# A nanobody against a Micrococcales cupin

The target was a cupin from Micrococcales.

Target sequence: MIRPETVGPTLYTRPARSGPVDRFEPGDALVRTLIDTDRFEVGIWEALPGESFWVDEHELDEFQYVISGEATVVLPNDRTAMVARAGEVVYMPAGTAHQTMNRGAEPLRVLYCAPPNAIAT

Starting nanobody, numbered sequentially along the chain: QVQLQESGGGSVQAGGSLRLSCVASGSTDSIYAVDWYRQAPGKQRELVAGISSAGGTQYGDFVKGRFTISRDNAKNTVYLQMDSLKPEDTAVYYCAALAFIGPGILEEYWGHGTQVTVSS

Computed backbone of the complex, before any changes:
Amino acid sequence: MIRPETVGPTLYTRPARSGPVDRFEPGDALVRTLIDTDRFEVGIWEALPGESFWVDEHELDEFQYVISGEATVVLPNDRTAMVARAGEVVYMPAGTAHQTMNRGAEPLRVLYCAPPNAIAT
Amino acid sequence: QVQLQESGGGSVQAGGSLRLSCVASGSTDSIYAVDWYRQAPGKQRELVAGISSAGGTQYGDFVKGRFTISRDNAKNTVYLQMDSLKPEDTAVYYCAALAFIGPGILEEYWGHGTQVTVSS
């Protein structure tokens, strides 16, 4: 039996500002998915001051690289927070509940690499 | 700095209802989450309900759908609607806020508590 739609990894490029964006609720940040595979997802999270991503937790690791602006990352179960600025990386080990927020004065853009289907959950 | 004031406590018969209010003042824009806790004599303080600035809610297992937390941002007030009250709900109920005091720094603020007494 042949599966013509089943393909291995294909080399491609994609502009970081391309494609439709997702907004899940009013006041939520925008998400642009750039790479979506069965092994990981890469995208751009964009937030104006006062916007945030939802609280997320998943069984595989995530990292976030701050492209511009200032990210406030809350660890709700630990009742702590941290700040990441442009050029810094935040690592979220598997099982770590986290929420990334823009509590700064400027637009925030973050590149994320997360488990597959992270946005669909 | 954040200040919290609880109100709405009192005595009711089992099966009755009460609505608690937690009014926040001061640096209210810095609040990340507001929680209700309770403490009965001789027991540890336990989480009743919580609501985050994004609207996410959580409840203690013992609530079992009887209590509902909600927020009115215009009044800087968080409510706890308590229905189907039982004698074991008798406790002092505290409002607590988790708020930013600086970049990436959270601190917890507590109200003085309000007594809830449920009679058989």

All structures and binding effects described here were computed, and only experiments could confirm them.

## The CDR3 loop

Round 1 applied P103L+E108D to the starting design. In the binder's CDR3, Pro103 had only grazed target Val83, while Glu108 formed a salt bridge with target Arg79. Computed binding went up, and this variant became the reference, the best design so far. Leu103 lay against target Val83 and Arg103, and its backbone hydrogen-bonded to Thr72 and Arg103. Binder Gly102 gained a backbone hydrogen bond to that arginine, and Asp108 kept the salt bridge. Replacing proline probably helped by freeing the backbone and extending the nonpolar reach, though neither swap was tested alone.

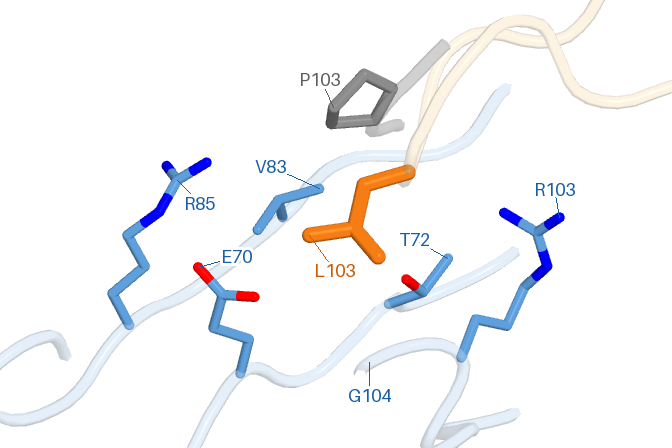
P103L, with the old side chain in gray, the new one in orange, and target residues including Thr72, Val83 and Arg103 in blue. These views use one predicted model apiece and draw its polar contacts as dashes; the discussion ignores those that don't recur across predictions.

Round 2 tried F100A, removing a CDR3 ring that rested on target Thr72, Val74, Met101 and Arg103. Predicted binding was far weaker, and the reference stood. The variant could not be placed reliably on the target, suggesting that this design depended on the ring's broad contact.

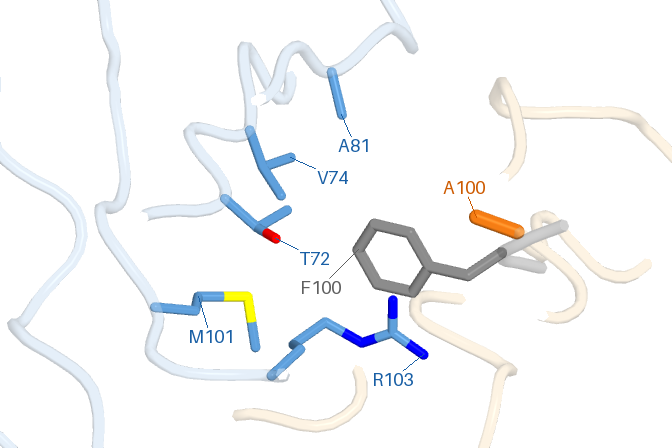
F100A, overlaid on the reference pose, beside target Thr72, Val74, Met101 and Arg103.

Round 3 combined L98I+G102D in CDR3, where Leu98 leaned on target Arg79 and the Gly102 backbone bonded to target Arg103. Predicted affinity fell, so both swaps were dropped. Each new residue only brushed its arginine, and Asp102 formed no salt bridge despite its charge. Isoleucine's early branch may have fitted poorly, or the loop may have needed glycine's flexibility.

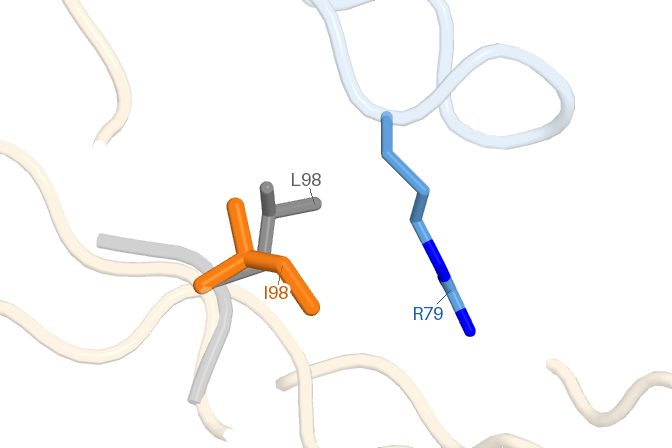
L98I beside target Arg79.

In round 4, L98Y+L103E replaced the binder leucines that touched target Arg79 and the Val83–Arg103 patch, respectively. The variant was predicted to bind more weakly and was set aside. Tyr98 still met Arg79. Glu103 kept the backbone bond to Thr72 and formed a salt bridge with target Arg85, but sat close to the like charge of Glu70. The pose shifted, and binder Gly102 and Asp108 lost their bonds to the target. Repulsion and lost nonpolar contact plausibly outweighed the new ion pair.

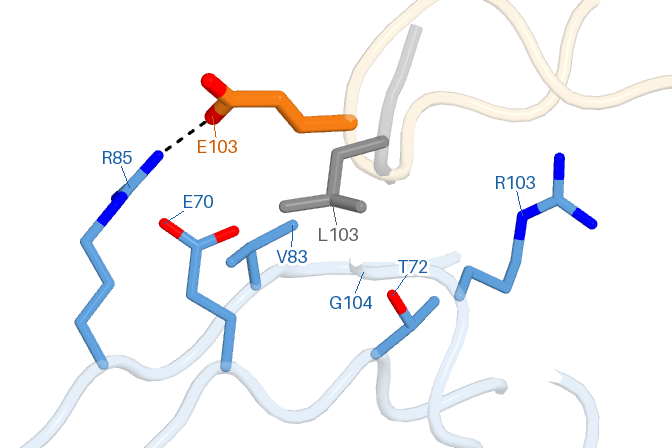
L103E among target Glu70, Thr72, Val83, Arg85 and Arg103.

Round 5 made F100L+L103I, altering the binder's ring over target Val74 and Met101 and its leucine against Val83. Computed binding went down sharply, leaving the reference unchanged. No dependable pose emerged. Both positions stayed hydrophobic, so shape seemed to matter, although either swap could have been responsible.

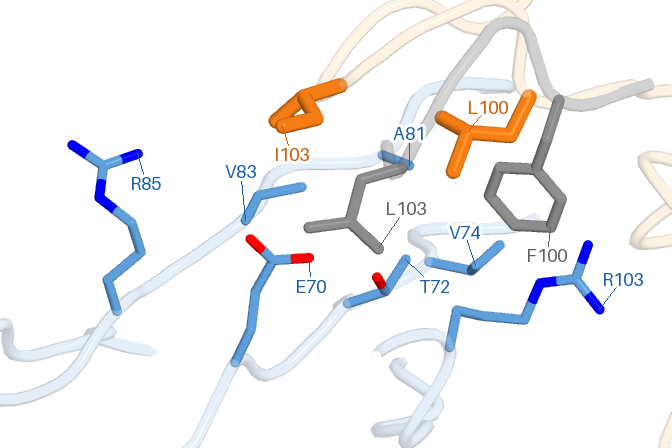
F100L+L103I near target Thr72, Val74, Val83 and Arg103.

## The surface around Arg79

Round 6 introduced Y32I+L98M. Tyr32, in CDR1, had covered target Val74 and Met101 and hydrogen-bonded to Gln99, while binder Leu98 touched Arg79. Predicted binding was stronger, and both swaps entered the reference. Ile32 contacted Val74 and Arg79, and Met98 stayed on Arg79. Binder Ala33 now reached that arginine too, and Ser52 in CDR2 met target Pro76 and hydrogen-bonded to Asn77. The Asp108 salt bridge and the backbone bond from binder Leu103 to target Arg103 were lost. A smaller residue at 32 and a more flexible one at 98 may together have let CDR1 and CDR2 settle closer.

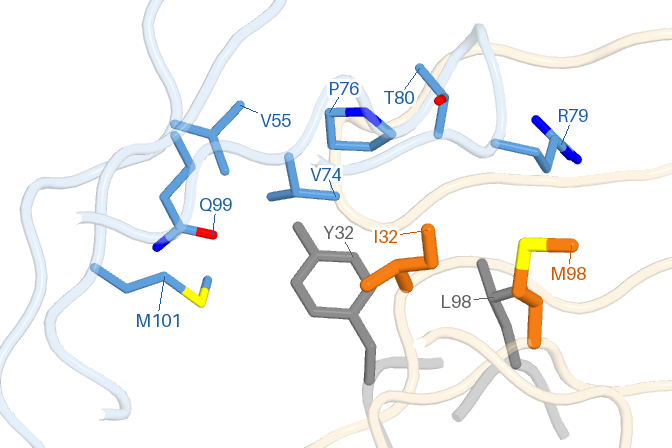
Y32I+L98M with target Val74, Pro76, Arg79, Gln99 and Met101.

Round 7 tested D35E, lengthening the CDR1 acid that formed a salt bridge with target Arg79. Predicted affinity fell steeply, and Asp35 was retained. The variant had no convincing placement. Since the charge was the same, the extra methylene probably crowded the site or misplaced the carboxylate.

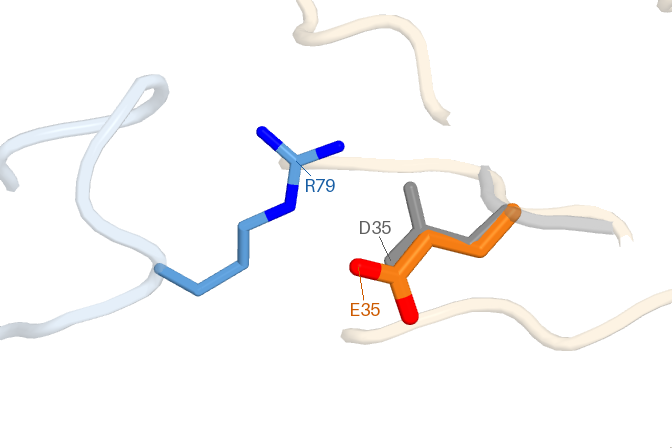
D35E, overlaid on the reference pose, beside target Arg79.

In round 8, A33W+M98Y put aromatic rings in place of binder residues that both touched target Arg79. This design was predicted to bind far more weakly and was discarded. Its pose was unresolved. Tyr98 had still allowed a pose in round 4, which cast more suspicion on the bulk of Trp33, though the background had since changed.

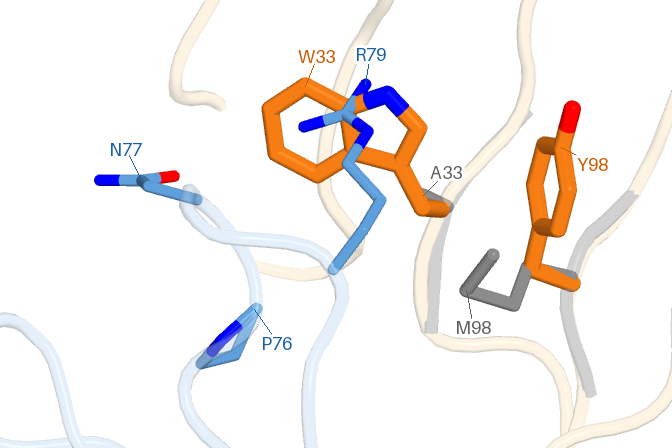
A33W+M98Y, overlaid on the reference pose, near target Pro76, Asn77 and Arg79.

## The Pro76–Asn77 helix and the Arg103 loop

Round 9 brought A54W to CDR2, where alanine's methyl group sat against Pro76 in a short target helix. Computed binding dropped a long way, so the alanine stayed. No trustworthy pose was found. Tryptophan can stack well on proline, but here it probably lacked room.

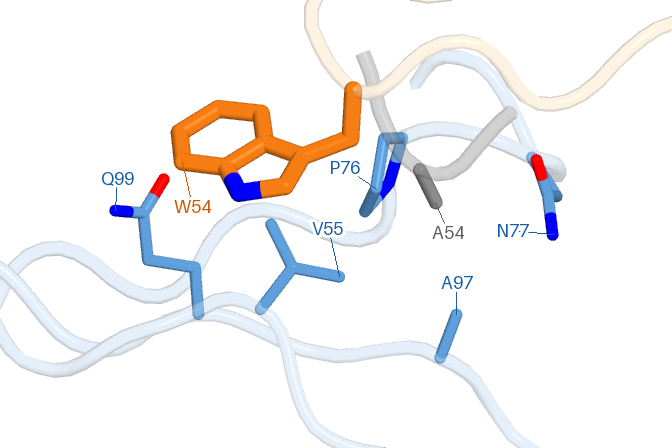
A54W near target Val55, Pro76, Asn77 and Ala97.

Round 10 paired G102L+L103V in CDR3. The Gly102 backbone bonded to target Arg103, while binder Leu103 touched Glu70, Val83 and Arg103 and made a backbone bond to Thr72. Predicted binding was much weaker, and neither swap was kept. Leu102 found no lasting partner, and Val103 retained only the contact with the arginine. Valine was probably too short to span the patch, and losing glycine may also have distorted the loop.

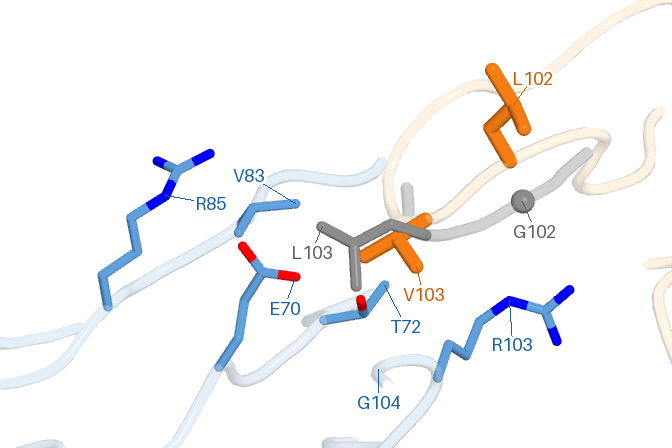
G102L+L103V with target Glu70, Thr72, Val83 and Arg103.

Round 11 made S52N at the binder serine that touched target Pro76 and hydrogen-bonded to Asn77. The fall in predicted affinity was large, and the reference held. The complex could not be modelled with confidence. Asparagine also forms hydrogen bonds, but its longer amide may not have fitted where the small hydroxyl did.

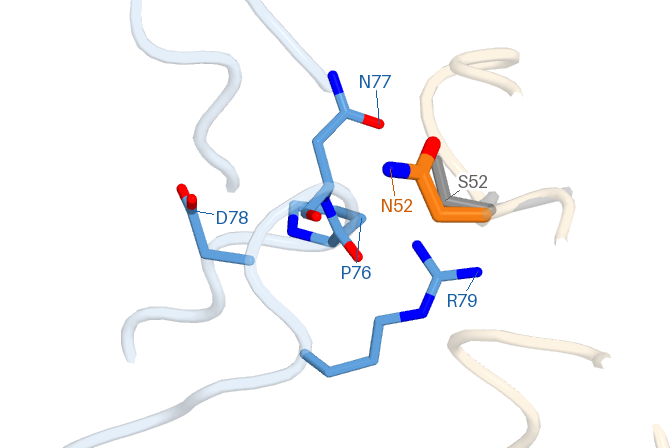
S52N, overlaid on the reference pose, beside target Pro76, Asn77, Asp78 and Arg79.

Round 12 tried S52N+G102E, changing the same serine and the binder glycine bonded to target Arg103. Again the variant was predicted to bind far more weakly, and it was dropped without yielding a reliable pose. S52N alone had done as much, so the result showed only that a glutamate near the arginine did not compensate.

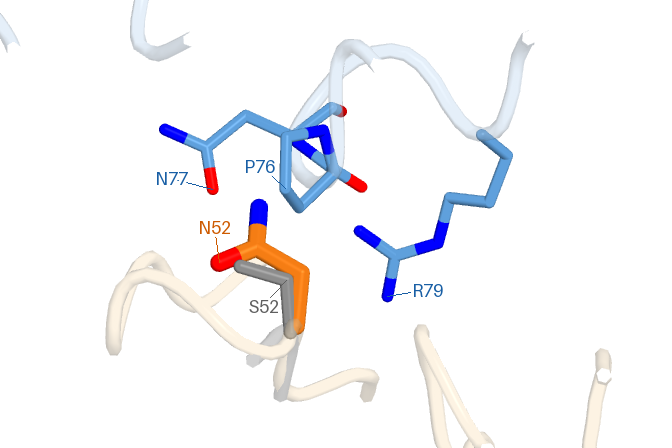
S52N, overlaid on the reference pose, near target Pro76, Asn77 and Arg79.

## CDR3 along the target's strands

In round 13, M98Q exchanged the binder methionine lying against target Arg79 for a polar residue of similar length. Computed binding went down, and Met98 remained. Gln98 kept the contact and added a hydrogen bond to the Arg79 backbone. That bond apparently did not repay the cost of drawing an amide out of water.

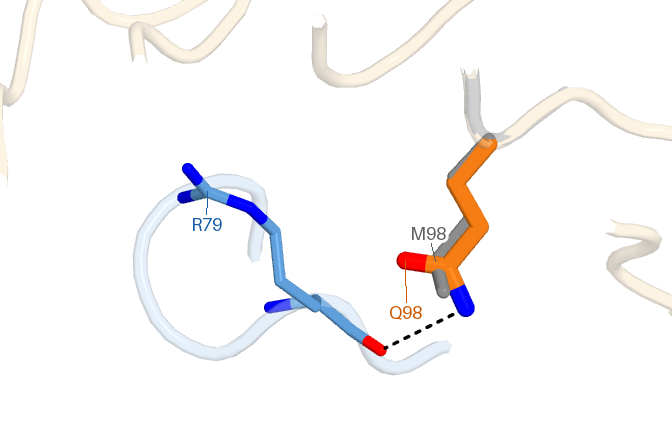
M98Q beside target Arg79.

Round 14 enlarged CDR3 with F100W+L106F. Phe100 had covered target Thr72, Val74, Ala81, Met101 and Arg103, and Leu106 lay on Thr80 and Ala81. Predicted affinity fell heavily, so the reference was unchanged. The variant settled into no credible pose, perhaps because one or both rings were too large for this stretch of strand.

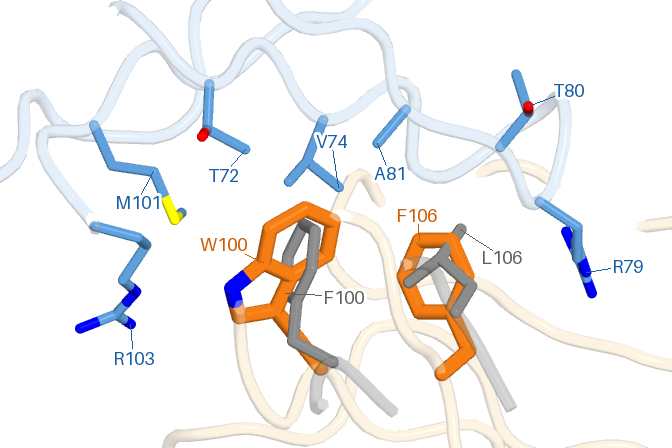
F100W+L106F over target Thr72, Val74, Thr80, Ala81, Met101 and Arg103.

Round 15 applied F100A to the current reference, removing the same ring from the same target patch. The variant was predicted to bind more tightly and became the new reference. Ala100 touched Met101, and its backbone hydrogen-bonded to target Arg103. Binder Ser30 also bonded to that arginine, and the backbone bond to Thr72 passed from binder Leu103 to binder Gly104. Gly102 lost its bond, and Ile32 left Arg79. Only Y32I+L98M distinguished this variant from that of round 2. The added CDR1 and CDR2 contacts may have anchored the binder well enough for CDR3 to rearrange without the ring.

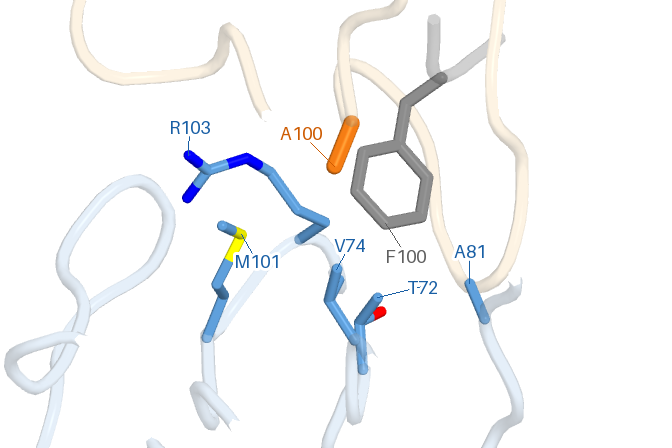
F100A with target Thr72, Val74, Ala81, Met101 and Arg103.

## CDR1 and CDR2

Round 16 combined I32P+S52I, replacing the binder isoleucine on target Val74 and the serine against Pro76 and Asn77. Predicted binding weakened greatly, and both swaps were rejected. No pose could be assigned with confidence. Proline may have strained CDR1, while isoleucine at 52 added bulk and removed the hydroxyl; their effects were not separated.

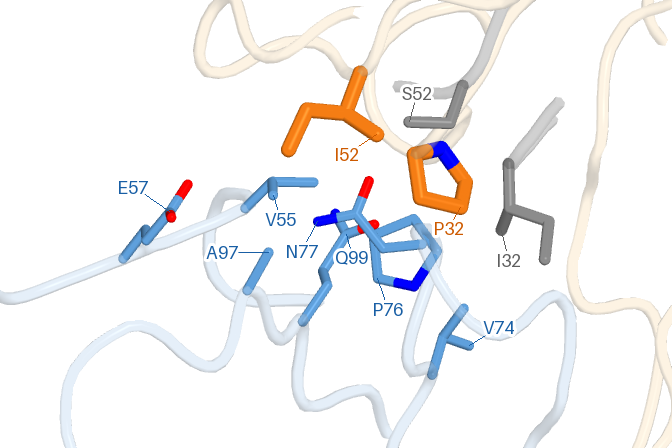
I32P+S52I near target Val74, Pro76 and Asn77.

## What the target asks of a binder

The best design came from round 15 and carried Y32I+L98M+F100A+P103L+E108D. Its predicted binding was far stronger than that of the starting nanobody, with moderate confidence in the modelled interface.

Final sequence: QVQLQESGGGSVQAGGSLRLSCVASGSTDSIIAVDWYRQAPGKQRELVAGISSAGGTQYGDFVKGRFTISRDNAKNTVYLQMDSLKPEDTAVYYCAAMAAIGLGILEDYWGHGTQVTVSS

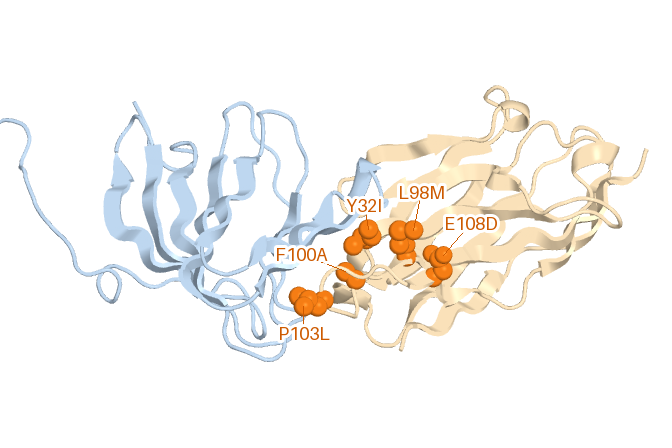
The final complex, with the target in pale blue, the binder in pale orange and the side chains that differ from the start as orange spheres.

Around target Arg79, the predictions favored a short acid at binder position 35, with nonpolar support from Ala33, Met98 and Leu106, the last also covering target Thr80 and Ala81. Binder Ile32 suited target Val74, and the small Ser52 and Ala54 suited the Pro76–Asn77 helix, where the Gly56 backbone added a hydrogen bond.

Across target Glu70, Val83 and Arg103, they favored leucine at binder position 103, flanked by glycines. Target Thr72 and Arg103 took hydrogen bonds from the CDR3 backbone, and the arginine another from binder Ser30. Position 100 depended on context, with phenylalanine preferred before Y32I+L98M and alanine afterward.

The predictions disfavored a longer acid at binder position 35, larger residues at 52 and 54, and glutamine at 98. Variants with added bulk at 33, 102 or 106, or with an acid or an early-branching residue at 103, also fared poorly, though those swaps were only tested in pairs. Overall, close fit appeared to count for more than added size or charge.